# Tuning a nanobody against limonene-1,2-epoxide hydrolase

Limonene-1,2-epoxide hydrolase is an enzyme that opens an epoxide ring with water. Our target comes from an unclassified Arthrobacter, and the sequence may cover just one domain.

The target: MSDSTPLECVLGLIRAVESGGGSESVRPYLADDFKLTEWPHVLSPTGAIRDFRETLSGAEQSRTVVRDQHFDIVRSTSEGGRVVLEMNWSATLLLDLPHWNAGETIRARSTAVFEVVDGKIRSQDSYDCYFTEPGQEAVPAGGSVQDGA

The site combines a helical stretch, rich in charged and polar residues, with neighbouring strands and loops that carry several leucines. Nothing here comes from an experiment: every structure and every outcome is a prediction.

The starting nanobody: QVQLQESGGGLVQAGGSLRLSCAASERLSLFGAVGWFRQGPGKEREFAAAILNPFGVTYYADSVKGRFTISRDNDKNTVYLQMNSLKPDDTAVYYCAAGGIGKSRDLSEAFKADYWGQGTQVTVSS

Modelled complex:
């Protein structure tokens, strides 16, 4: 049925998240046994593991916490059903958080690893590095290794 | 149907500590927020503490900040409120609550509780 590549499926999810449409926008991309592993970061120091229902609920609830989510994809790598995205993420906060006030832009450098099976995302591992200091900049896209030998 | 059941209330002397528990009939991460409200004698119910999902960030009313700590155990579907350095003004019925987050920068107004426990009495004596 679907001719979508694993990369196209994952990019579809990314655009659905950016749309701000909540649970119904992301649902078509997720397998029923989907598992999200959120590795520890400043906003979730112990990390989290979420199943399909919890992920949909989180997508819905995010609509009252952030707006204008944007993913700037720096690199993508795809092999078989495995997809890796390296991204700069940003959003405008609707609620005060420990390092930011409502109305401010929250930013992170993110990497996510997906497994796609039968045209649906079965798992996602997320690694998020939030920028908490005023004026802190994301690492430039496509940064090169410098000759330091 | 979501059910919330509090426990751990009681009588304690000023300066003492209590730990409240709230057992939920559903996984806590299914809610936008889980937390605690309280209602003192002759007063309106007021926000005390919450955990905001999906981030897991904790929020406290100014009156309890630094003395109360909210936490959760997702495997047990349980929210805790550790209350230290208790004062007579902390005397109240404490309610566990779960629900979503509306649009407001003030969490006490943004937390739209859909489900409430029956409450547990905390009494702090002089």
């Amino acid at each position: 049925m679907s001719d979508s590549t694993p990369l196209e499926c994952v990019l579809g999810l990314i655009r659905a998240v950016e749309s701000g449409g909540g649970s119904e926008s992301v649902r078509p991309y997720l397998a029923d046994d989907f598992k999200l592993t959120e590795w520890p970061h400043v906003l979730s120091p112990t990390g989290a593991i979420r199943d399909f229902r919890e992920t949909l609920s989180g997508a819905e609830q995010s609509r009252t916490v952030v707006r204008d989510q944007h993913f700037d994809i720096v690199r993508s790598t795809s092999e078989g059903g495995r997809v890796v995205l390296e991204m700069n993420w940003s959003a405008t906060l609707l609620l005060d958080l420990p390092h930011w006030n409502a109305g401010e832009t929250i930013r992170a450098r993110s990497t996510a690893v997906f497994e796609v099976v039968d045209g649906k995302i079965r798992s996602q591992d997320s690694y998020d590095c939030y920028f908490t200091e005023p004026g802190q900049e994301a690492v430039p896209a496509g940064g090169s290794v410098q000759d330091g030998a | 149907q979501v059910q919330l059941q509090e426990s751990g209330g009681g009588l304690v002397q000023a300066g003492g500590s209590l730990r409240l528990s709230c057992a939920a009939s559903e996984r806590l991460s299914l809610f936008g927020a889980v937390g605690w409200f309280r209602q003192g004698p002759g007063k309106e119910r007021e926000f005390a503490a919450a955990i905001l999902n999906p981030f897991g960030v904790t929020y406290y009313a100014d009156s309890v900040k630094g003395r109360f700590t909210i936490s959760r155990d997702n495997d047990k579907n349980t929210v805790y409120l550790q209350m230290n350095s208790l004062k007579p003004d902390d005397t109240a019925v404490y309610y566990c609550a779960a629900g979503g987050i509306g649009k407001s920068r003030d969490l006490s107004e943004a937390f739209k509780a859909d489900y409430w426990g029956q409450g547990t009495q905390v009494t702090v004596s002089s």

Numbering runs sequentially along each chain and follows no antibody scheme. At the outset, the binder's CDR1 meets target D51, R53, E54 and S57, CDR2 reaches L43, R50, D96 and P98, and CDR3 touches T64 and A102. Each mutant is built on the best design so far and compared with it.

## S104H

Binder S104, in CDR3, only grazes target L94 and L95. With histidine there, predicted affinity increases sharply, and the swap stays.

H104 hardly touches those leucines either. Elsewhere, binder N53 gains a backbone hydrogen bond with target R50, while binder S29 loses its bond to target E54. The contacts don't explain so large a gain, though histidine may influence the loop's shape.

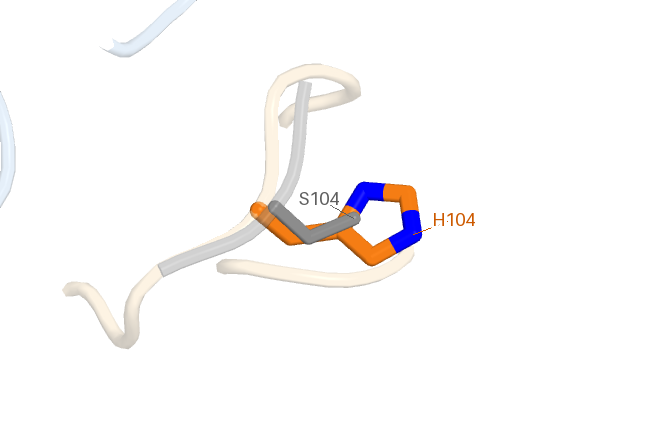
S104H, with no target residue near enough to draw; close-ups show old side chains in gray, new ones in orange and target residues in blue. These views use one predicted model apiece and draw its polar contacts as dashes; the text counts only contacts that most of the models share.

## S29G and G56D

In CDR1, S29 rests against target E54, while CDR2's G56 brushes target L43. Predicted affinity increases, so both swaps carry forward.

G29 makes a backbone hydrogen bond with E54, and D56 packs against target S44 and hydrogen-bonds to it. A carboxylate is a good partner for a serine hydroxyl, but either swap could be responsible.

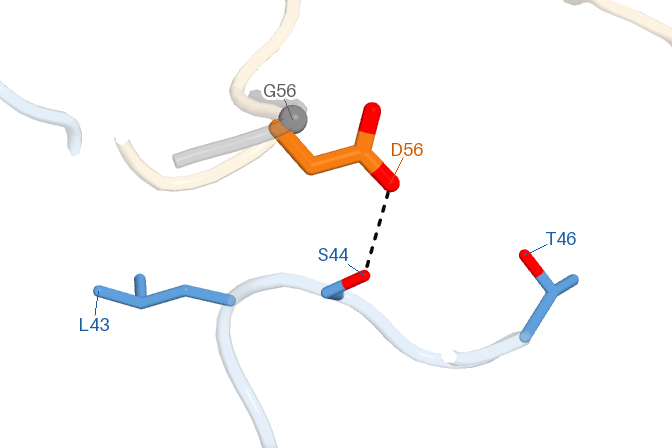
G56D beside target L43, S44 and T46.

## L107Y

CDR3's L107 lies against target L95. Tyrosine in its place decreases predicted affinity, and leucine remains.

Y107 finds no lasting contact, and binder L52 and P54 come away from target V65 and Q61. The bigger, more polar ring probably fits poorly where two leucines met.

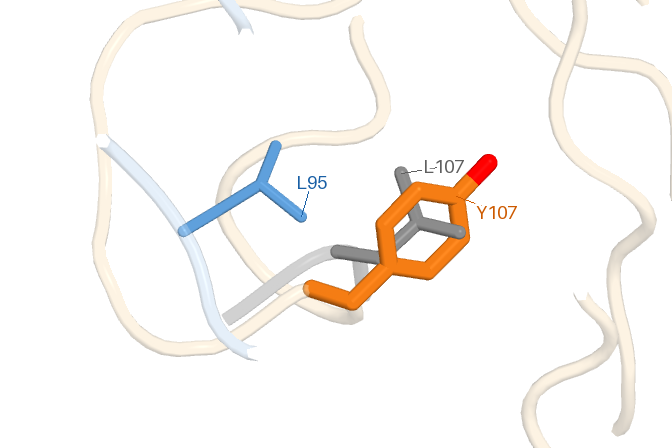
L107Y near target L95.

## R105I

R105, in CDR3, holds target D96 through a salt bridge and a backbone-to-backbone hydrogen bond, and also leans on target A102. Predicted affinity is essentially unchanged, and the swap is not adopted.

Isoleucine keeps the backbone bond and the A102 contact. The salt bridge seems dispensable, perhaps because exposed charges are about as comfortable in water.

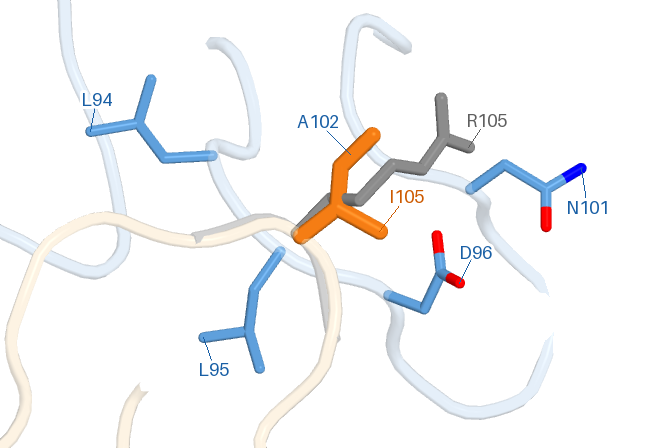
R105I with target L94, L95, D96, N101 and A102.

## L30R

CDR1's L30 nestles against target R53 and E54 and has a backbone hydrogen bond with target S57. This mutant's predicted affinity decreases, so it is dropped.

R30 retains those contacts and adds a salt bridge to target D51, but it also brings positive charge close to R53. Repulsion likely outweighs the new pairing.

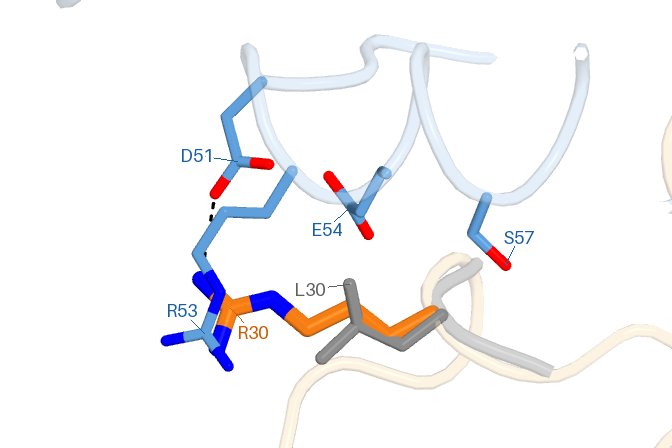
L30R among target D51, R53, E54 and S57.

## F31I

Next along CDR1, F31 makes only glancing contact with target S57. Isoleucine decreases predicted affinity, and F31 stays.

I31 has no stable contact, and binder G29 loses its bond to target E54. The ring may help support the loop in a way that a branched side chain cannot.

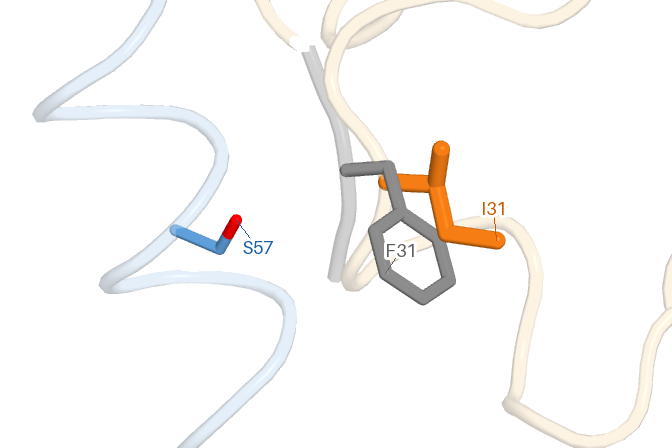
F31I next to target S57.

## E26Y

Binder E26 forms a salt bridge from CDR1 to target R53. Predicted affinity decreases with tyrosine, which is discarded.

Y26 scarcely reaches R53, and other contacts reshuffle, with binder V57 leaving target P98. Losing the complementary charge is the simplest explanation.

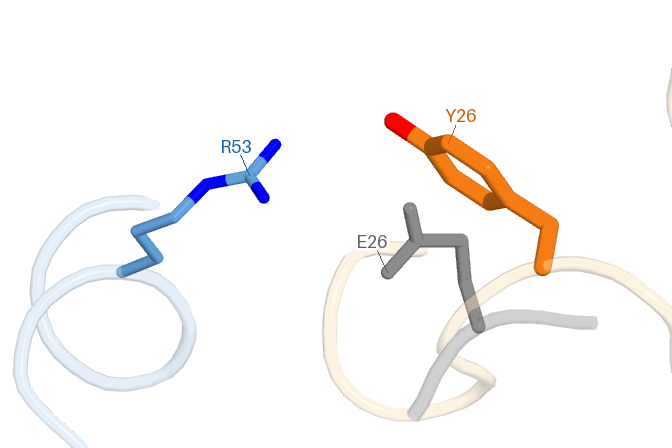
E26Y facing target R53.

## F55L and R105Q

CDR2's F55 sits among target L43, V65, V66 and W89, while binder R105 engages target D96 and A102. Together the swaps decrease predicted affinity, and neither is kept.

L55 reaches only V65, and Q105 keeps just the backbone bond to D96. Since position 105 tolerated isoleucine, suspicion falls on the underfilled hydrophobic patch at 55, though this mutant cannot separate the two.

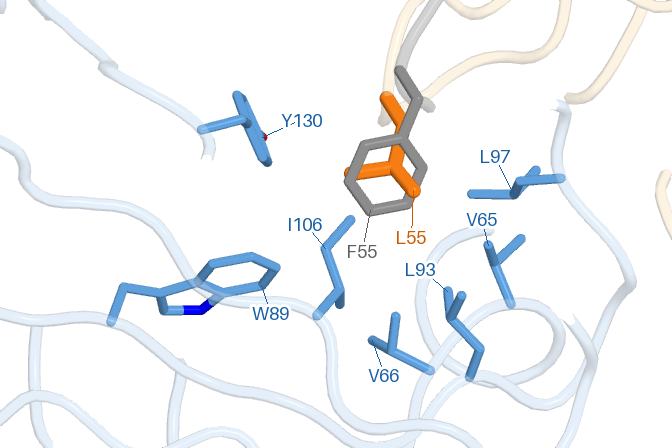
F55L with target V65, V66, W89, L93, L97, I106 and Y130.

## P54R

Binder P54, in CDR2, presses on target Q61. Arginine increases predicted affinity and joins the best design so far.

R54 hydrogen-bonds to target S62 and packs against V65, while binder F55 gains contact with target L93. Arginine plausibly suits this spot because its long stem can cover a nonpolar residue while its tip finds a polar one.

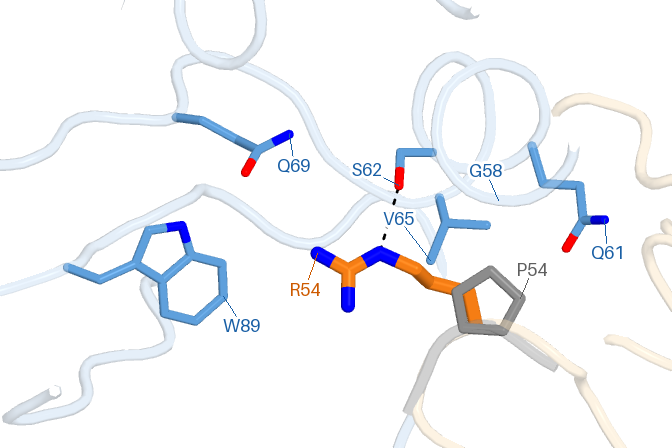
P54R with target G58, Q61, S62, V65, Q69 and W89.

## G29P and R105H

Binder G29 now only skims target E54 and S57, and binder R105 still contacts target D96 and A102. Predicted affinity decreases steeply, and both swaps are set aside.

The mutant has no reliable modelled placement, so its contacts cannot be read. Proline might distort CDR1 by restricting the backbone, but histidine could also be at fault.

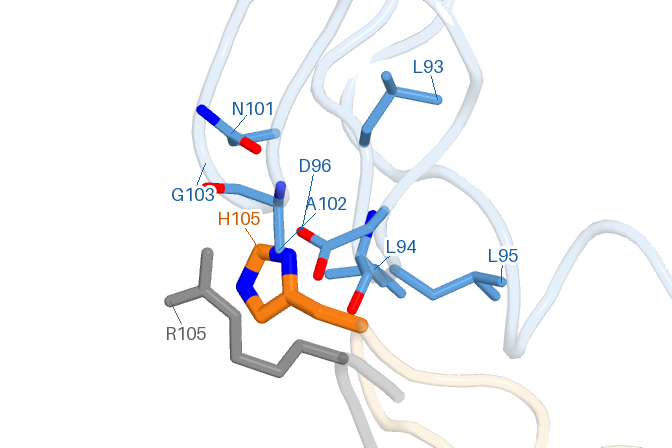
R105H laid onto the earlier design's pose, near target L94, L95, D96 and A102.

## R27Y

CDR1's R27 forms salt bridges with both D51 and E54 of the target. The result is a decrease in predicted affinity, so arginine stays.

Y27 still touches E54 but makes neither bridge, and several CDR2 contacts disappear. This acidic pair appears to want a positive partner.

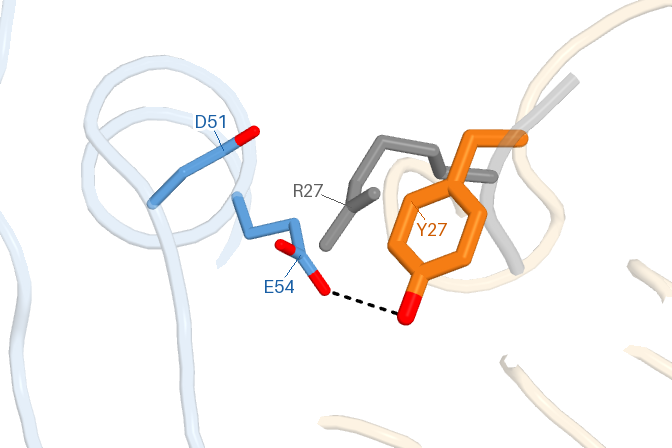
R27Y opposite target D51 and E54.

## R27K, G29A and D56S

Binder R27 pairs with target D51 and E54, G29 lightly touches target E54 and S57, and binder D56 bonds to target S44. Predicted affinity decreases for the trio, and none carries forward.

K27 preserves both salt bridges and A29 packs against E54, but S56 loses the S44 bond, and binder V57 leaves target L43. A looser CDR2 is one possible cause, though no swap is tested alone.

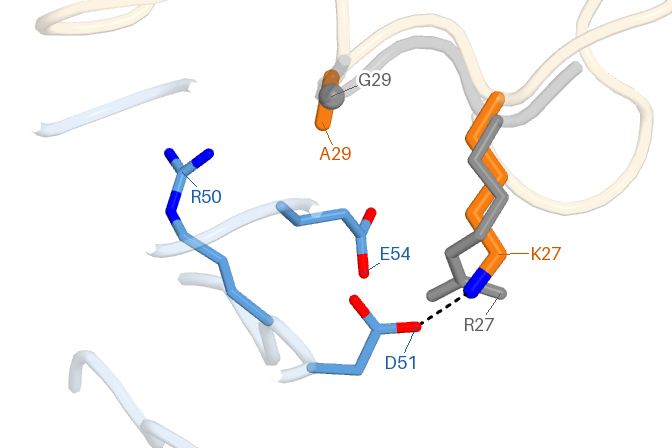
R27K and G29A near target R50, D51 and E54.

## V57T and K103G

CDR2's V57 contacts target L43, L97 and P98, and CDR3's K103 lies along target T64. Predicted affinity holds about level, leaving the best design so far as it is.

T57 keeps L97 and P98, G103 makes no lasting contact, and binder I101 picks up target L95. The lost contacts may be minor, or offset by the new one.

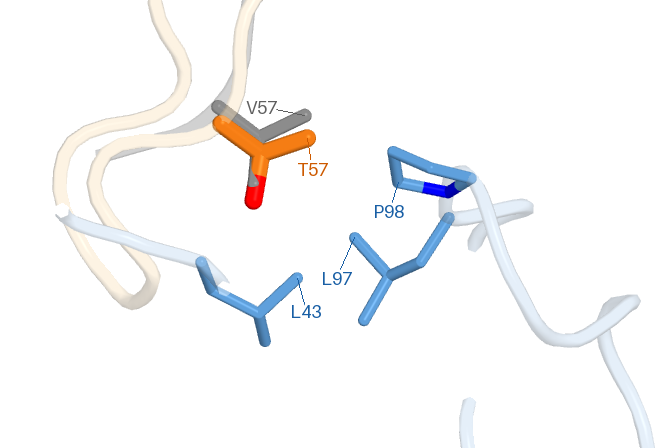
V57T with target L43, L97 and P98.

## G32S and H104S

G32 in CDR1 just brushes target Q61, as binder H104 does target L94 and L95. These swaps decrease predicted affinity and are left behind.

S32 packs against Q61, and S104 remains marginal. Binder F55 loses target I106 and Y130, and binder D56 its bond to target S44. The result fits the earlier benefit of H104, although G32S may contribute.

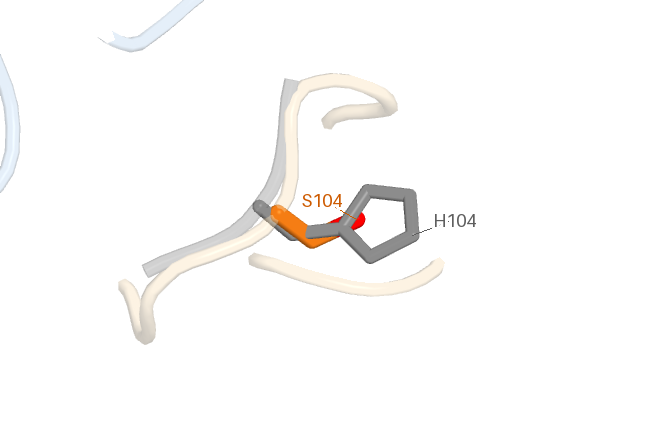
H104S, with no target residue close enough to be shown.

## G29H, L30N and G102E

Binder L30 packs against target R53 and E54, while binder G29 grazes target E54 and S57, and CDR3's G102 grazes target T64. A large decrease in predicted affinity rules this mutant out.

H29 meets R50 and E54, N30 no longer packs on E54, and E102 gains nothing. Replacing two flexible glycines and a nonpolar leucine could strain the loops, but the blame cannot be divided.

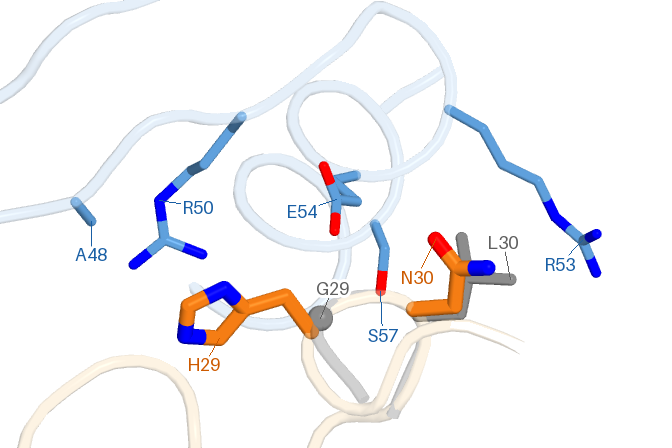
L30N and G29H with target A48, R50, R53, E54 and S57.

## F31M and R54S

Binder F31 sits at the edge of target S57, and binder R54 spans target S62 and V65. Predicted affinity decreases strongly, so both original residues stay.

M31 remains peripheral. S54 hydrogen-bonds to the backbone of target G58, Q61 and S62 but gives up V65, and binder E26 loses its bridge to target R53. The new bonds apparently cannot offset the lost packing, the missing ring at 31, or both.

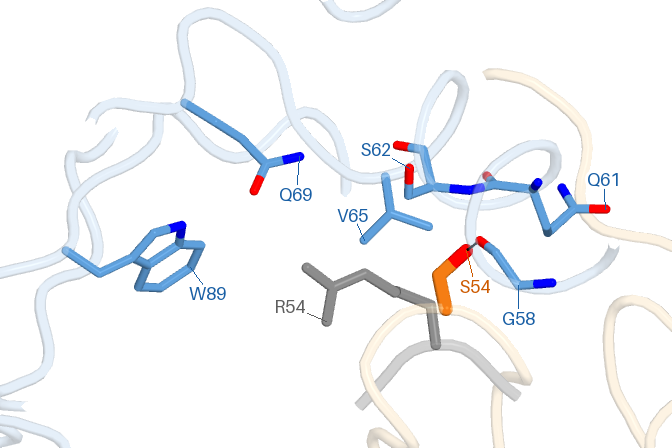
R54S with target G58, Q61, S62, V65, Q69 and W89.

## L30F and F31W

Binder L30 lies on target R53 and E54, with its neighbour F31 just reaching target S57. Enlarging both decreases predicted affinity by a wide margin, and the pair is rejected.

No dependable complex emerges from the prediction. Two bulkier residues may crowd the helix, though that is conjecture.

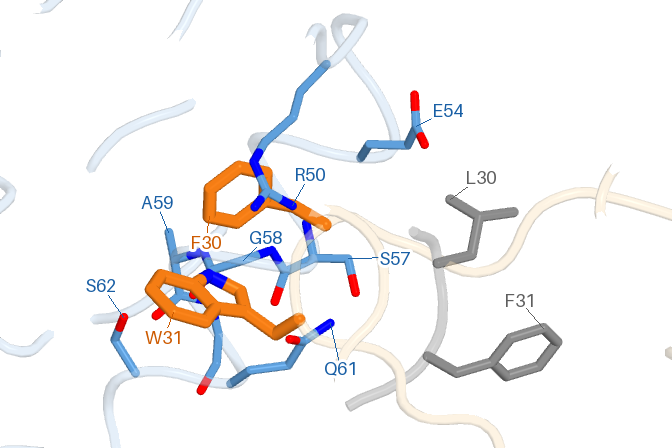
L30F and F31W laid onto the earlier design's pose, near target R50, E54, S57 and Q61.

## F31Y, D56I and R105F

Binder F31 skims target S57, binder D56 bonds to target S44, and binder R105 contacts target D96 and A102. Predicted affinity increases, and all three swaps are kept.

Y31 makes a backbone hydrogen bond with target Q61, which also gains a bond from binder N53. I56 packs on S44 and bonds backbone to backbone with target L43. F105 rests on D96 and keeps that backbone bond. Binder F55 loses target L93, I106 and Y130. The new hydrogen bonds may explain the gain, but the credit belongs to the set.

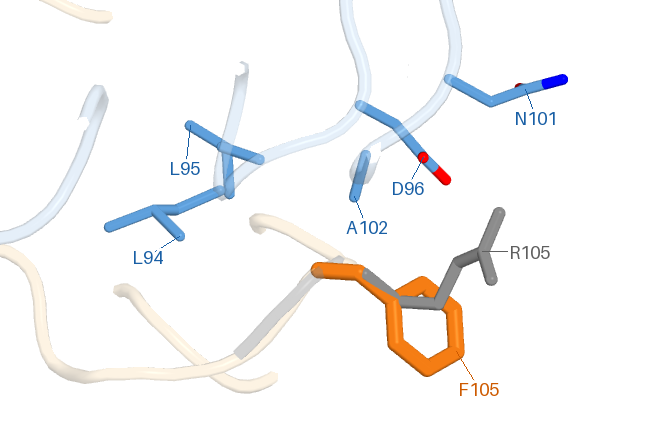
R105F with target L94, L95, D96, N101 and A102.

## The final design

That last mutant is the best overall, with a confidently modelled interface and a large increase in predicted affinity over the start. It carries S29G, F31Y, P54R, G56I, S104H and R105F.

The final sequence: QVQLQESGGGLVQAGGSLRLSCAASERLGLYGAVGWFRQGPGKEREFAAAILNRFIVTYYADSVKGRFTISRDNDKNTVYLQMNSLKPDDTAVYYCAAGGIGKHFDLSEAFKADYWGQGTQVTVSS

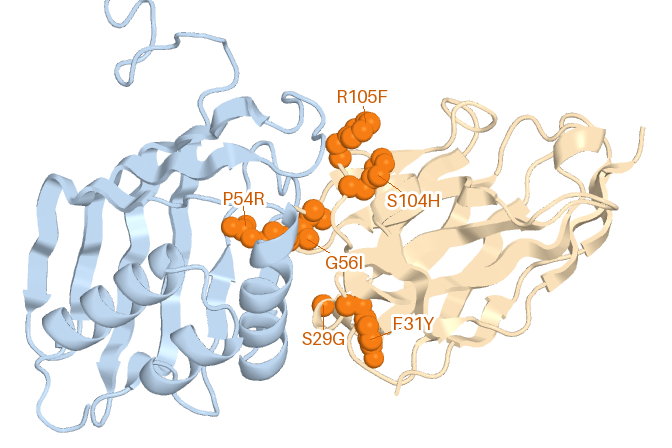
The final complex, with the target in pale blue, the binder in pale orange and side chains that differ from the start as orange spheres.

## What this target wants

In CDR1, the predictions favor matched charges: an acid at binder 26 for target R53 and a base at 27 for target D51 and E54. They also favor leucine at 30 and phenylalanine or tyrosine at 31. Glycine at 29 fares well, though it is never tested alone.

In CDR2, they favor arginine at 54, reaching target S62 and V65, and apparently phenylalanine at 55 for the hydrophobic patch around target L43, V65 and V66. Both aspartate and isoleucine at 56 contact target S44 in improved designs.

In CDR3, they favor histidine at 104, for reasons the contacts leave open, and leucine at 107 against target L95. Position 105 needs no charge, and keeps its backbone bond to target D96 with several different side chains.

The predictions argue against breaking the CDR1 salt bridges, putting positive charge at binder 30, enlarging 30 and 31 together, or placing tyrosine at 107. Proline at 29 and smaller residues at 54 or 55 are also suspect, although those swaps appear only in combinations.